Q: The target is a DUF488 family protein from Lactobacillaceae, possibly just one domain of it: MVYMVKIERIYGTESKGYRILIDSLWPRGVSKEKAAIDLWAKDIAPSADLRKQFYDHDIDEMAFRAIYLTELSSNPASKDFLQTLRDHEDSVLLYAAKDDHENNAKVLADYLKRQGFDFSKNEPEKEPDKDDQESKI

The starting design is a 66-residue minibinder: SEEEENDEFLLMAVEVKQRLRRKNRRLYRRMYRYLKRALDDGEIGDPEIRAEIREVMREIAEMAAQ

Co-folded model of the target and the binder:
Amino acid sequence: MVYMVKIERIYGTESKGYRILIDSLWPRGVSKEKAAIDLWAKDIAPSADLRKQFYDHDIDEMAFRAIYLTELSSNPASKDFLQTLRDHEDSVLLYAAKDDHENNAKVLADYLKRQGFDFSKNEPEKEPDKDDQESKI
Amino acid sequence: SEEEENDEFLLMAVEVKQRLRRKNRRLYRRMYRYLKRALDDGEIGDPEIRAEIREVMREIAEMAAQ
């Protein structure tokens, strides 16, 4: 059995399936009745301290990723979340907008892939091809 | 004069930047200890996640040494 997971923004999409909001705060301007959210999984979102440090630019994306993976690996709520995904054939993970929320979703997706979930319907992500790259050896 | 006002602004900007660098070094050291304890305590079992955390810890240590 293949458990397919999709990740998309909550605004302007109507993908069917088991709809899971993965943000810690409810998105502004989104009616709970119209959003048709089946689960608000705020307990597996990045911690408040981690979000503040990243939003304030105190840490970069690499540090954010390592800390969030650590939180997911040690958070008891992660076991319940994984079971929820196994109980549903077509889960859709939803996030509001902005680069920071999309970065959270990417880290969570990578974690879920290591837990055995398939994202084979997702298009390969386009990474920015900047040629400013002394950061690559 | 504009020149005096610009110089004063530049000095304030340098002082603010230096404070932010000192804050970042303390933050990086705290993050290093947190990640190290998580690895040592056995809370993280996935070997690929463990390897990624070690790589980030190495990078954090380099940033904290600046």

How does it sit on the target?

A: The prediction cannot place it with any certainty. All structures and outcomes here are computed, reflecting how good a modelled interface looks, with no experiment behind them.

Q: The first mutant combines p.Leu27His in the binder's first helix with p.Glu52His in its second. Neither old residue has contacts we can trust. Does the pair favour binding or disfavour it?

A: It disfavours predicted binding. The mutant also lacks a reliable placement, so contacts cannot explain the drop. The starting design stays.

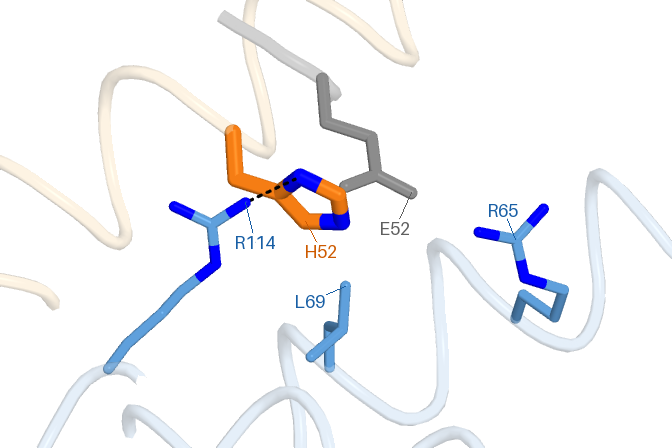
The binder's p.Glu52His, with the old side chain in gray, the new one in orange and target Arg65, Leu69 and Arg114 in blue. Only one of the repeated predictions is pictured each time, with dashes for its possible hydrogen bonds; the description keeps to bonds found in a majority of the models.

Q: With no dependable contacts to go on, should p.Met31Asn in the first helix plus p.Ala61Gly in the second bind worse than the start?

A: No, it is predicted to bind far better, and both edits carry forward. The binder now has a definite position, with Asn31 hydrogen-bonding to target Gln53 and resting against target Ile67. Gly61 makes no lasting contact. The asparagine's amide plausibly fixes the helix in place, though this pair alone cannot assign the credit.

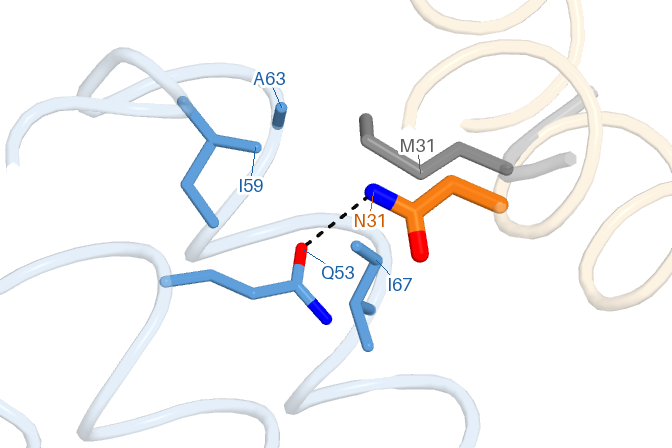
The binder's p.Met31Asn beside target Gln53, Ile59, Ala63 and Ile67.

Q: Asp46, in the binder's loop, forms a salt bridge with target Arg114. Does p.Asp46Ala compromise binding relative to the best design so far?

A: Yes, severely in the prediction, so Asp46 stays. Alanine keeps no steady hold on the target. Losing the negative charge that pairs with the arginine probably removes an anchor for the loop.

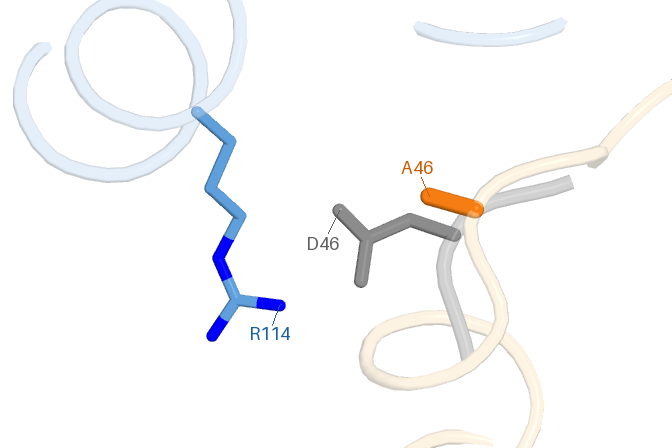
The binder's p.Asp46Ala with target Arg114.

Q: Ile53, in the binder's second helix, only grazes target Ala66 and Thr70. Where does p.Ile53Ala stand?

A: Ahead in predicted binding, and it is kept. Ala53 grazes the same residues, while binder Tyr34 gains contact with target Glu71, and binder Ile49 with target Tyr111. Removing bulk may let the neighbouring side chains settle closer.

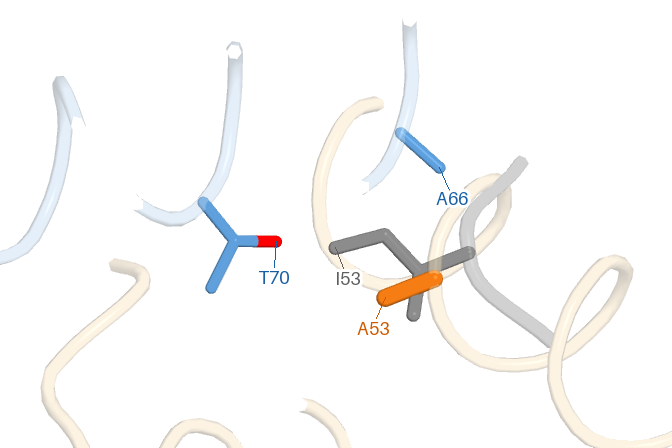
The binder's p.Ile53Ala opposite target Ala66 and Thr70.

Q: In the binder's first helix, Glu8 has no regular partner, while Leu35 lies against target Ile67 and Thr70. Does p.Glu8Phe with p.Leu35Ile help or hurt?

A: It hurts modelled binding, and neither edit is kept. Phe8 finds no partner, and Ile35 merely brushes the leucine's contacts. Binder Val56 loses target Ala63, although binder Glu43 gains a hydrogen bond to target Ser74. Isoleucine branches nearer the backbone and may reach this patch less well, but its effect is not isolated.

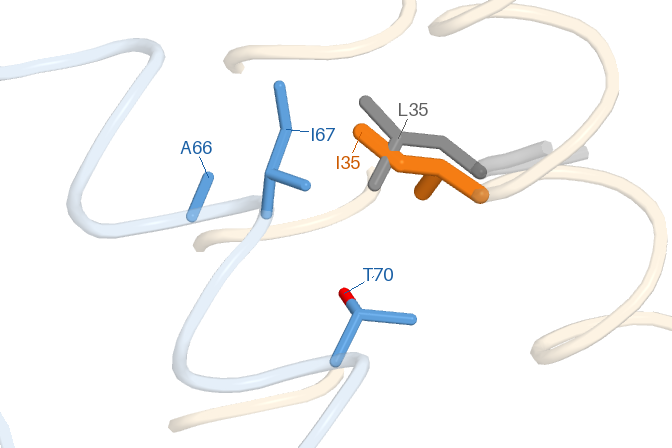
The binder's p.Leu35Ile with target Ala66, Ile67 and Thr70.

Q: The binder's loop residue Ile44 rests on target Thr70 and Ser73. Does p.Ile44Pro favour binding or disfavour it?

A: It strongly disfavours computed binding, so isoleucine remains. Proline keeps target Thr70 but loses Ser73. Its ring restricts the backbone and offers less reach, which probably spoils the loop's fit.

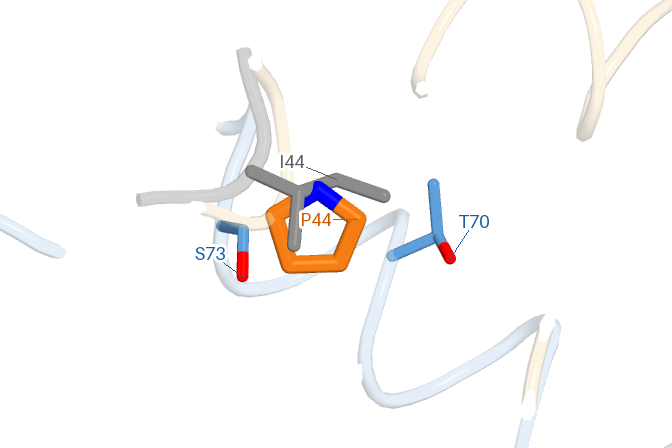
The binder's p.Ile44Pro beside target Thr70 and Ser73.

Q: Neither Leu11 in the binder's first helix nor Ile60 in its second touches the target consistently. Should p.Leu11Ser with p.Ile60Phe bind worse?

A: No, it is expected to bind better, and becomes the best design so far. Ser11 has no steady contact, but Phe60 lies against target Ile59, Ala63 and Ile67. A longer nonpolar side chain reaching that hydrophobic patch is a likely explanation, though Ser11 could contribute indirectly.

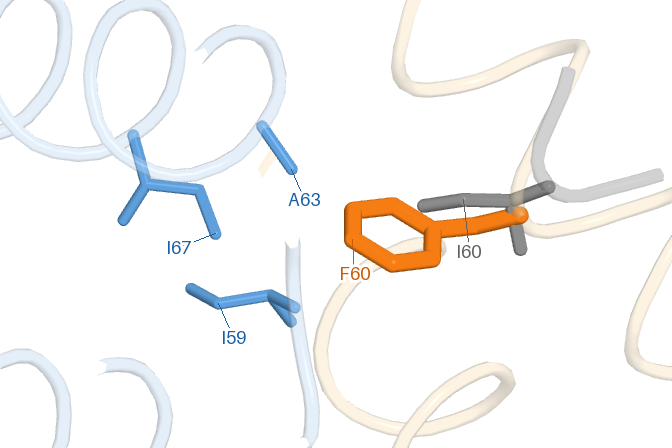
The binder's p.Ile60Phe with target Ile59, Ala63 and Ile67.

Q: Binder Leu35 contacts target Ile67 and Thr70, and Ile49, in the binder's second helix, contacts target Leu69, Tyr111 and Arg114. Does p.Leu35Phe with p.Ile49Leu compromise binding?

A: Yes, the predicted loss is large, and the pair is dropped. Phe35 meets target Ala66 and Ile67, while Leu49 keeps target Leu69 and Arg114 but misses Tyr111. Binder Asn31 and Tyr34 both lose target Ile67. Either change of shape could be responsible.

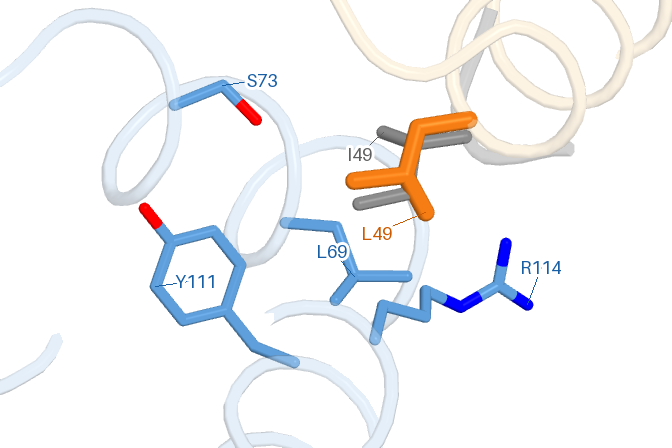
The binder's p.Ile49Leu among target Leu69, Ser73, Tyr111 and Arg114.

Q: Where does p.Leu35Phe alone stand, replacing that same leucine on target Ile67 and Thr70?

A: About level in the prediction, so Leu35 stays. Phe35 covers target Ala66, Ile67 and Thr70, perhaps compensating as binder Asn31 and Tyr34 again lose Ile67. This points to p.Ile49Leu, alone or in combination, as the trouble in the previous mutant. Even an isomer can apparently be a poor substitute.

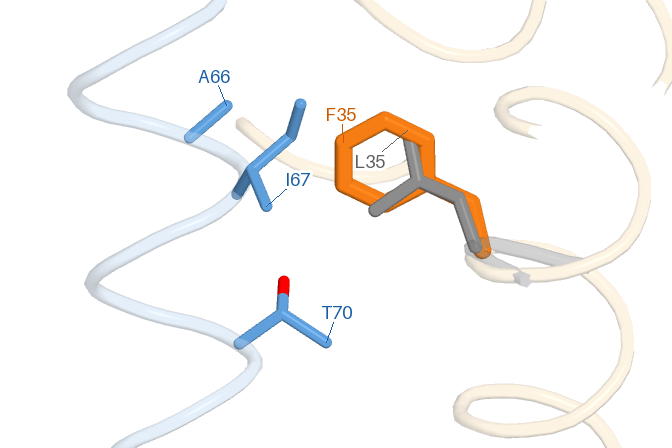
The binder's p.Leu35Phe with target Ala66, Ile67 and Thr70.

Q: Tyr34, in the binder's first helix, leans on target Ile67, Thr70 and Glu71. Does p.Tyr34Phe help or hurt?

A: Neither, as modelled, and tyrosine is retained. Phenylalanine makes the same contacts, suggesting that the ring does the work and the hydroxyl adds little.

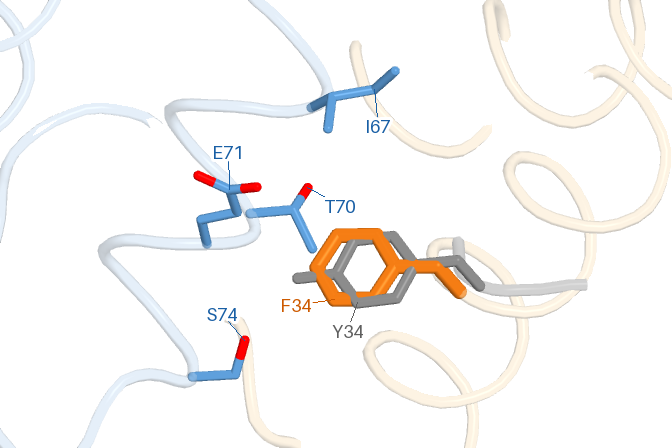
The binder's p.Tyr34Phe beside target Ile67, Thr70, Glu71 and Ser74.

Q: The binder's loop residue Glu43 touches and hydrogen-bonds to target Ser74, and its Phe60 covers target Ile59, Ala63 and Ile67. Does p.Glu43Tyr with p.Phe60Met favour binding or disfavour it?

A: Neither, it seems from the prediction, and the pair is not adopted. Tyr43 touches target Ser74 without the hydrogen bond, and Met60 only skims target Ile59 and Ala63. Binder Tyr28 gains a hydrogen bond to the backbone of target Asp58. That may offset the losses, or methionine's reach may suffice.

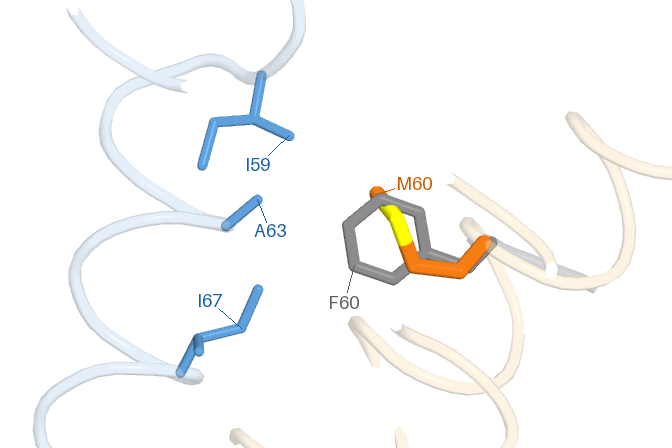
The binder's p.Phe60Met with target Ile59, Ala63 and Ile67.

Q: Arg30, in the binder's first helix, makes a salt bridge with target Asp49. Should p.Arg30Thr bind worse than the best design so far?

A: No, predicted binding is about the same, and Arg30 stays. Threonine has no lasting contact, so the bridge appears dispensable, perhaps because water competes well for these charges.

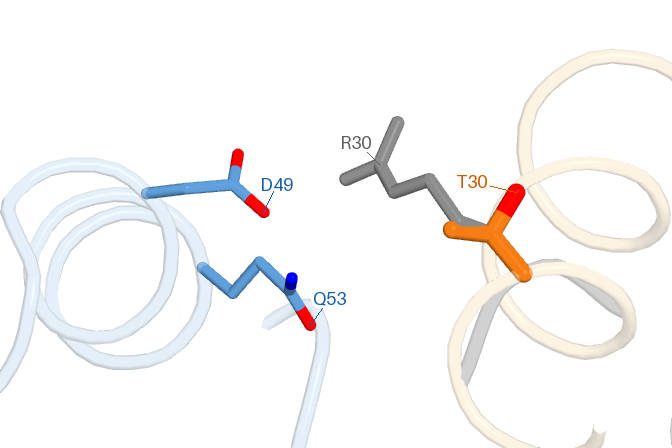
The binder's p.Arg30Thr near target Asp49 and Gln53.

Q: Lys23, also in the binder's first helix, just brushes target Asp58. Does p.Lys23Gly compromise binding?

A: Yes, the computed result is far worse, so lysine stays. The binder can no longer be placed reliably. Such a faint contact does not explain this; glycine's flexibility may destabilise the helix here.

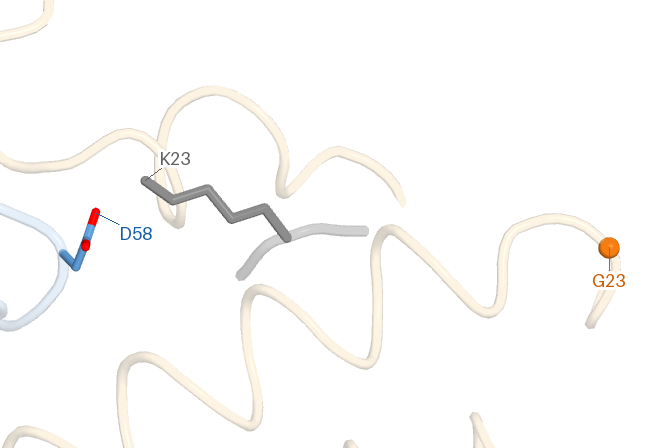
The binder's p.Lys23Gly near target Asp58, with the mutant overlaid on the earlier design's pose.

Q: In the binder's second helix, Val56 sits on target Met62, Ala63 and Ala66, and Phe60 on target Ile59, Ala63 and Ile67. Where does p.Val56Ile with p.Phe60Ile stand?

A: Behind in predicted binding, so both are dropped. Ile56 keeps the valine's partners, whereas Ile60 loses hold of the patch. That fits a need for reach at position 60, although extra bulk at 56 could also cost something.

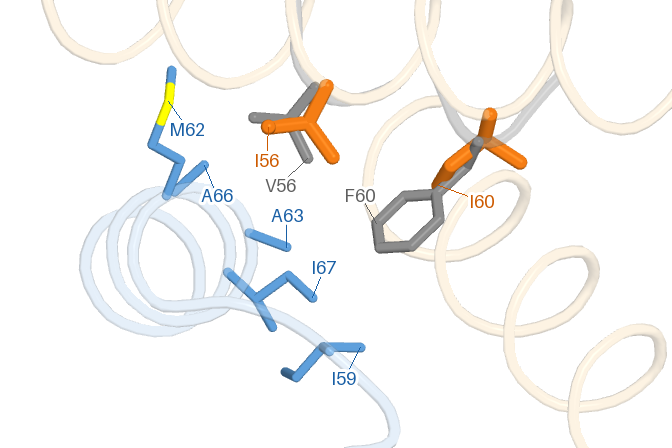
The binder's p.Val56Ile and p.Phe60Ile with target Ile59, Met62, Ala63, Ala66 and Ile67.

Q: Binder Gly61 has no consistent target contact. Does p.Gly61Ala, restoring the starting residue, help or hurt?

A: Neither, by the prediction, and Gly61 stays. Alanine finds no partner either, while binder Glu59 comes near the similarly charged target Asp60. Since glycine seems unnecessary in this background, p.Met31Asn probably drove the earlier gain.

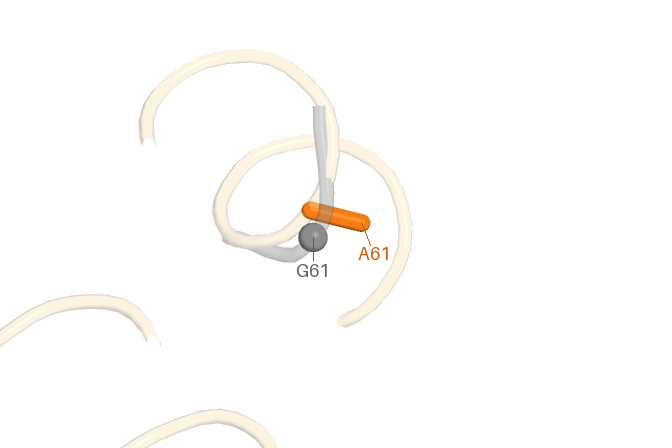
The binder's p.Gly61Ala, with no target residue near enough to draw.

Q: Binder Ile49 nestles against target Leu69, Tyr111 and Arg114, and binder Ala53 lightly touches target Ala66 and Thr70. Does p.Ile49Trp with p.Ala53Ser favour binding or disfavour it?

A: It disfavours modelled binding and is set aside. Trp49 retains only target Leu69, and Ser53 just grazes target Ala66. Binder Leu35 loses target Thr70, and binder Ile44 loses target Ser73. Binder Tyr28 gains a hydrogen bond to the target's Asp58 backbone, while binder Glu59 nears target Asp60. Tryptophan may be the wrong shape and shift the binder, though serine's share is unknown.

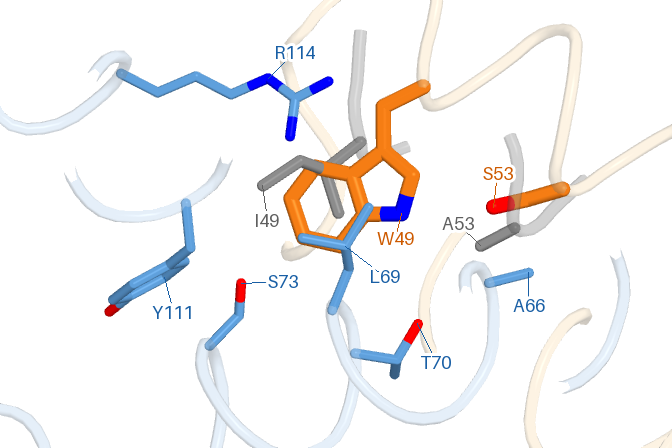
The binder's p.Ile49Trp and p.Ala53Ser among target Ala66, Leu69, Thr70, Ser73, Tyr111 and Arg114.

Q: Given that binder Glu43 touches and hydrogen-bonds to target Ser74, should p.Glu43Leu bind worse?

A: No, it is expected to bind about as well, and Glu43 remains. Leucine still rests on the serine without bonding to it, so that hydrogen bond seems to add little.

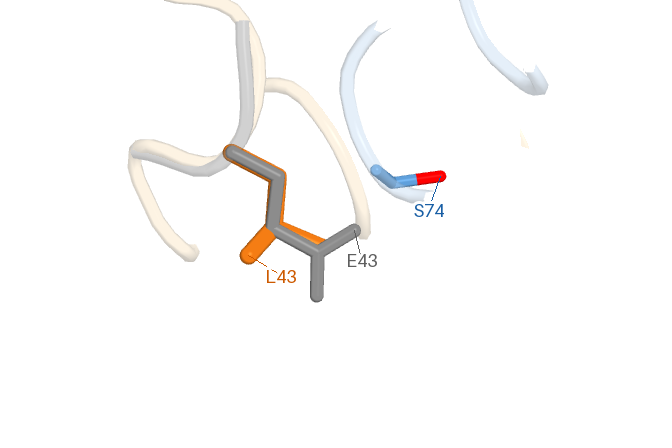
The binder's p.Glu43Leu beside target Ser74.

Q: Binder Tyr34 and Leu35 both contact target Ile67 and Thr70, and the tyrosine also meets target Glu71. Does p.Tyr34Arg with p.Leu35Ile compromise binding?

A: Yes, in the prediction, and neither edit is kept. Arg34 contacts target Glu71 and forms a salt bridge with it, but gives up Ile67 and Thr70, which Ile35 scarcely reaches. The bridge apparently cannot repay the lost packing. Since p.Leu35Ile also appears in another losing pair, arginine cannot be singled out.

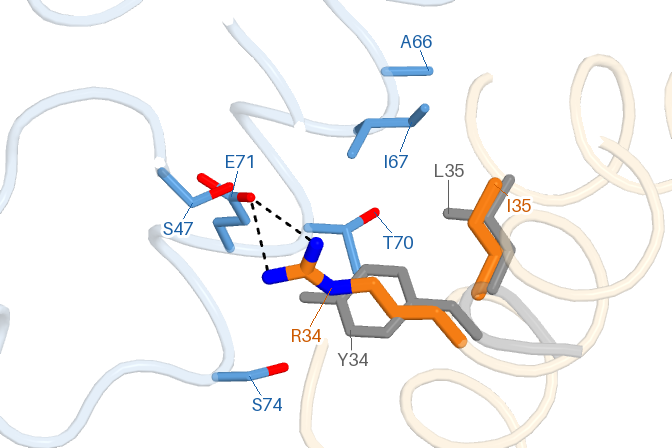
The binder's p.Tyr34Arg and p.Leu35Ile with target residues including Ile67, Thr70 and Glu71.

Q: Which design is best overall?

A: The one carrying p.Leu11Ser, p.Met31Asn, p.Ile53Ala, p.Ile60Phe and p.Ala61Gly. Its interface is confidently modelled, and it is predicted to bind far better than the start: SEEEENDEFLSMAVEVKQRLRRKNRRLYRRNYRYLKRALDDGEIGDPEIRAEAREVMREFGEMAAQ

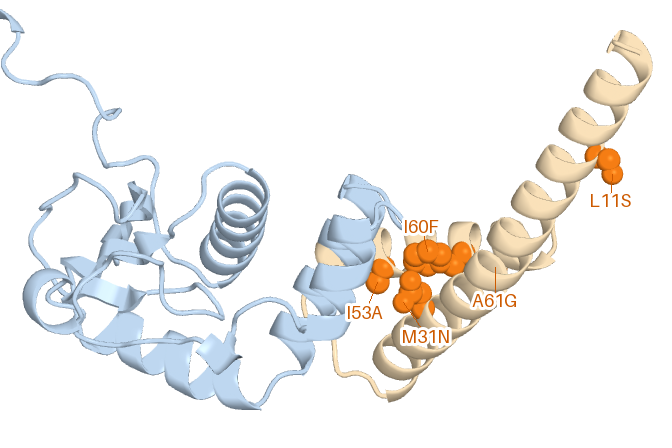
The whole final complex, with the target pale blue, the binder pale orange and side chains that differ from the start as orange spheres.

Q: What does this target want from a binder?

A: The predictions favour closely fitted, mostly nonpolar packing along the target's stretch from Ile59 to Ser74. On the binder, that means an aromatic ring at 34 and leucine or phenylalanine at 35, over target Ile67 and Thr70. It also means isoleucine at 44 and 49, a small alanine at 53, valine at 56, and a long nonpolar side chain such as phenylalanine at 60.

Among polar contacts, they favour binder Asn31 facing target Gln53 and binder Asp46 facing target Arg114. Binder Glu48 and Glu52 also pair with that arginine, Glu52 bridges to target Arg65, and binder Leu27 rests on target Gln53 and Asp58, though no mutant isolates their worth. Binder positions 30, 43 and 61 look tolerant.

The predictions argue against removing the charge at binder position 46, proline at 44 and glycine at 23. Less certainly, because the edits come in pairs, they also disfavour leucine or tryptophan at 49 and isoleucine at 35 or 60.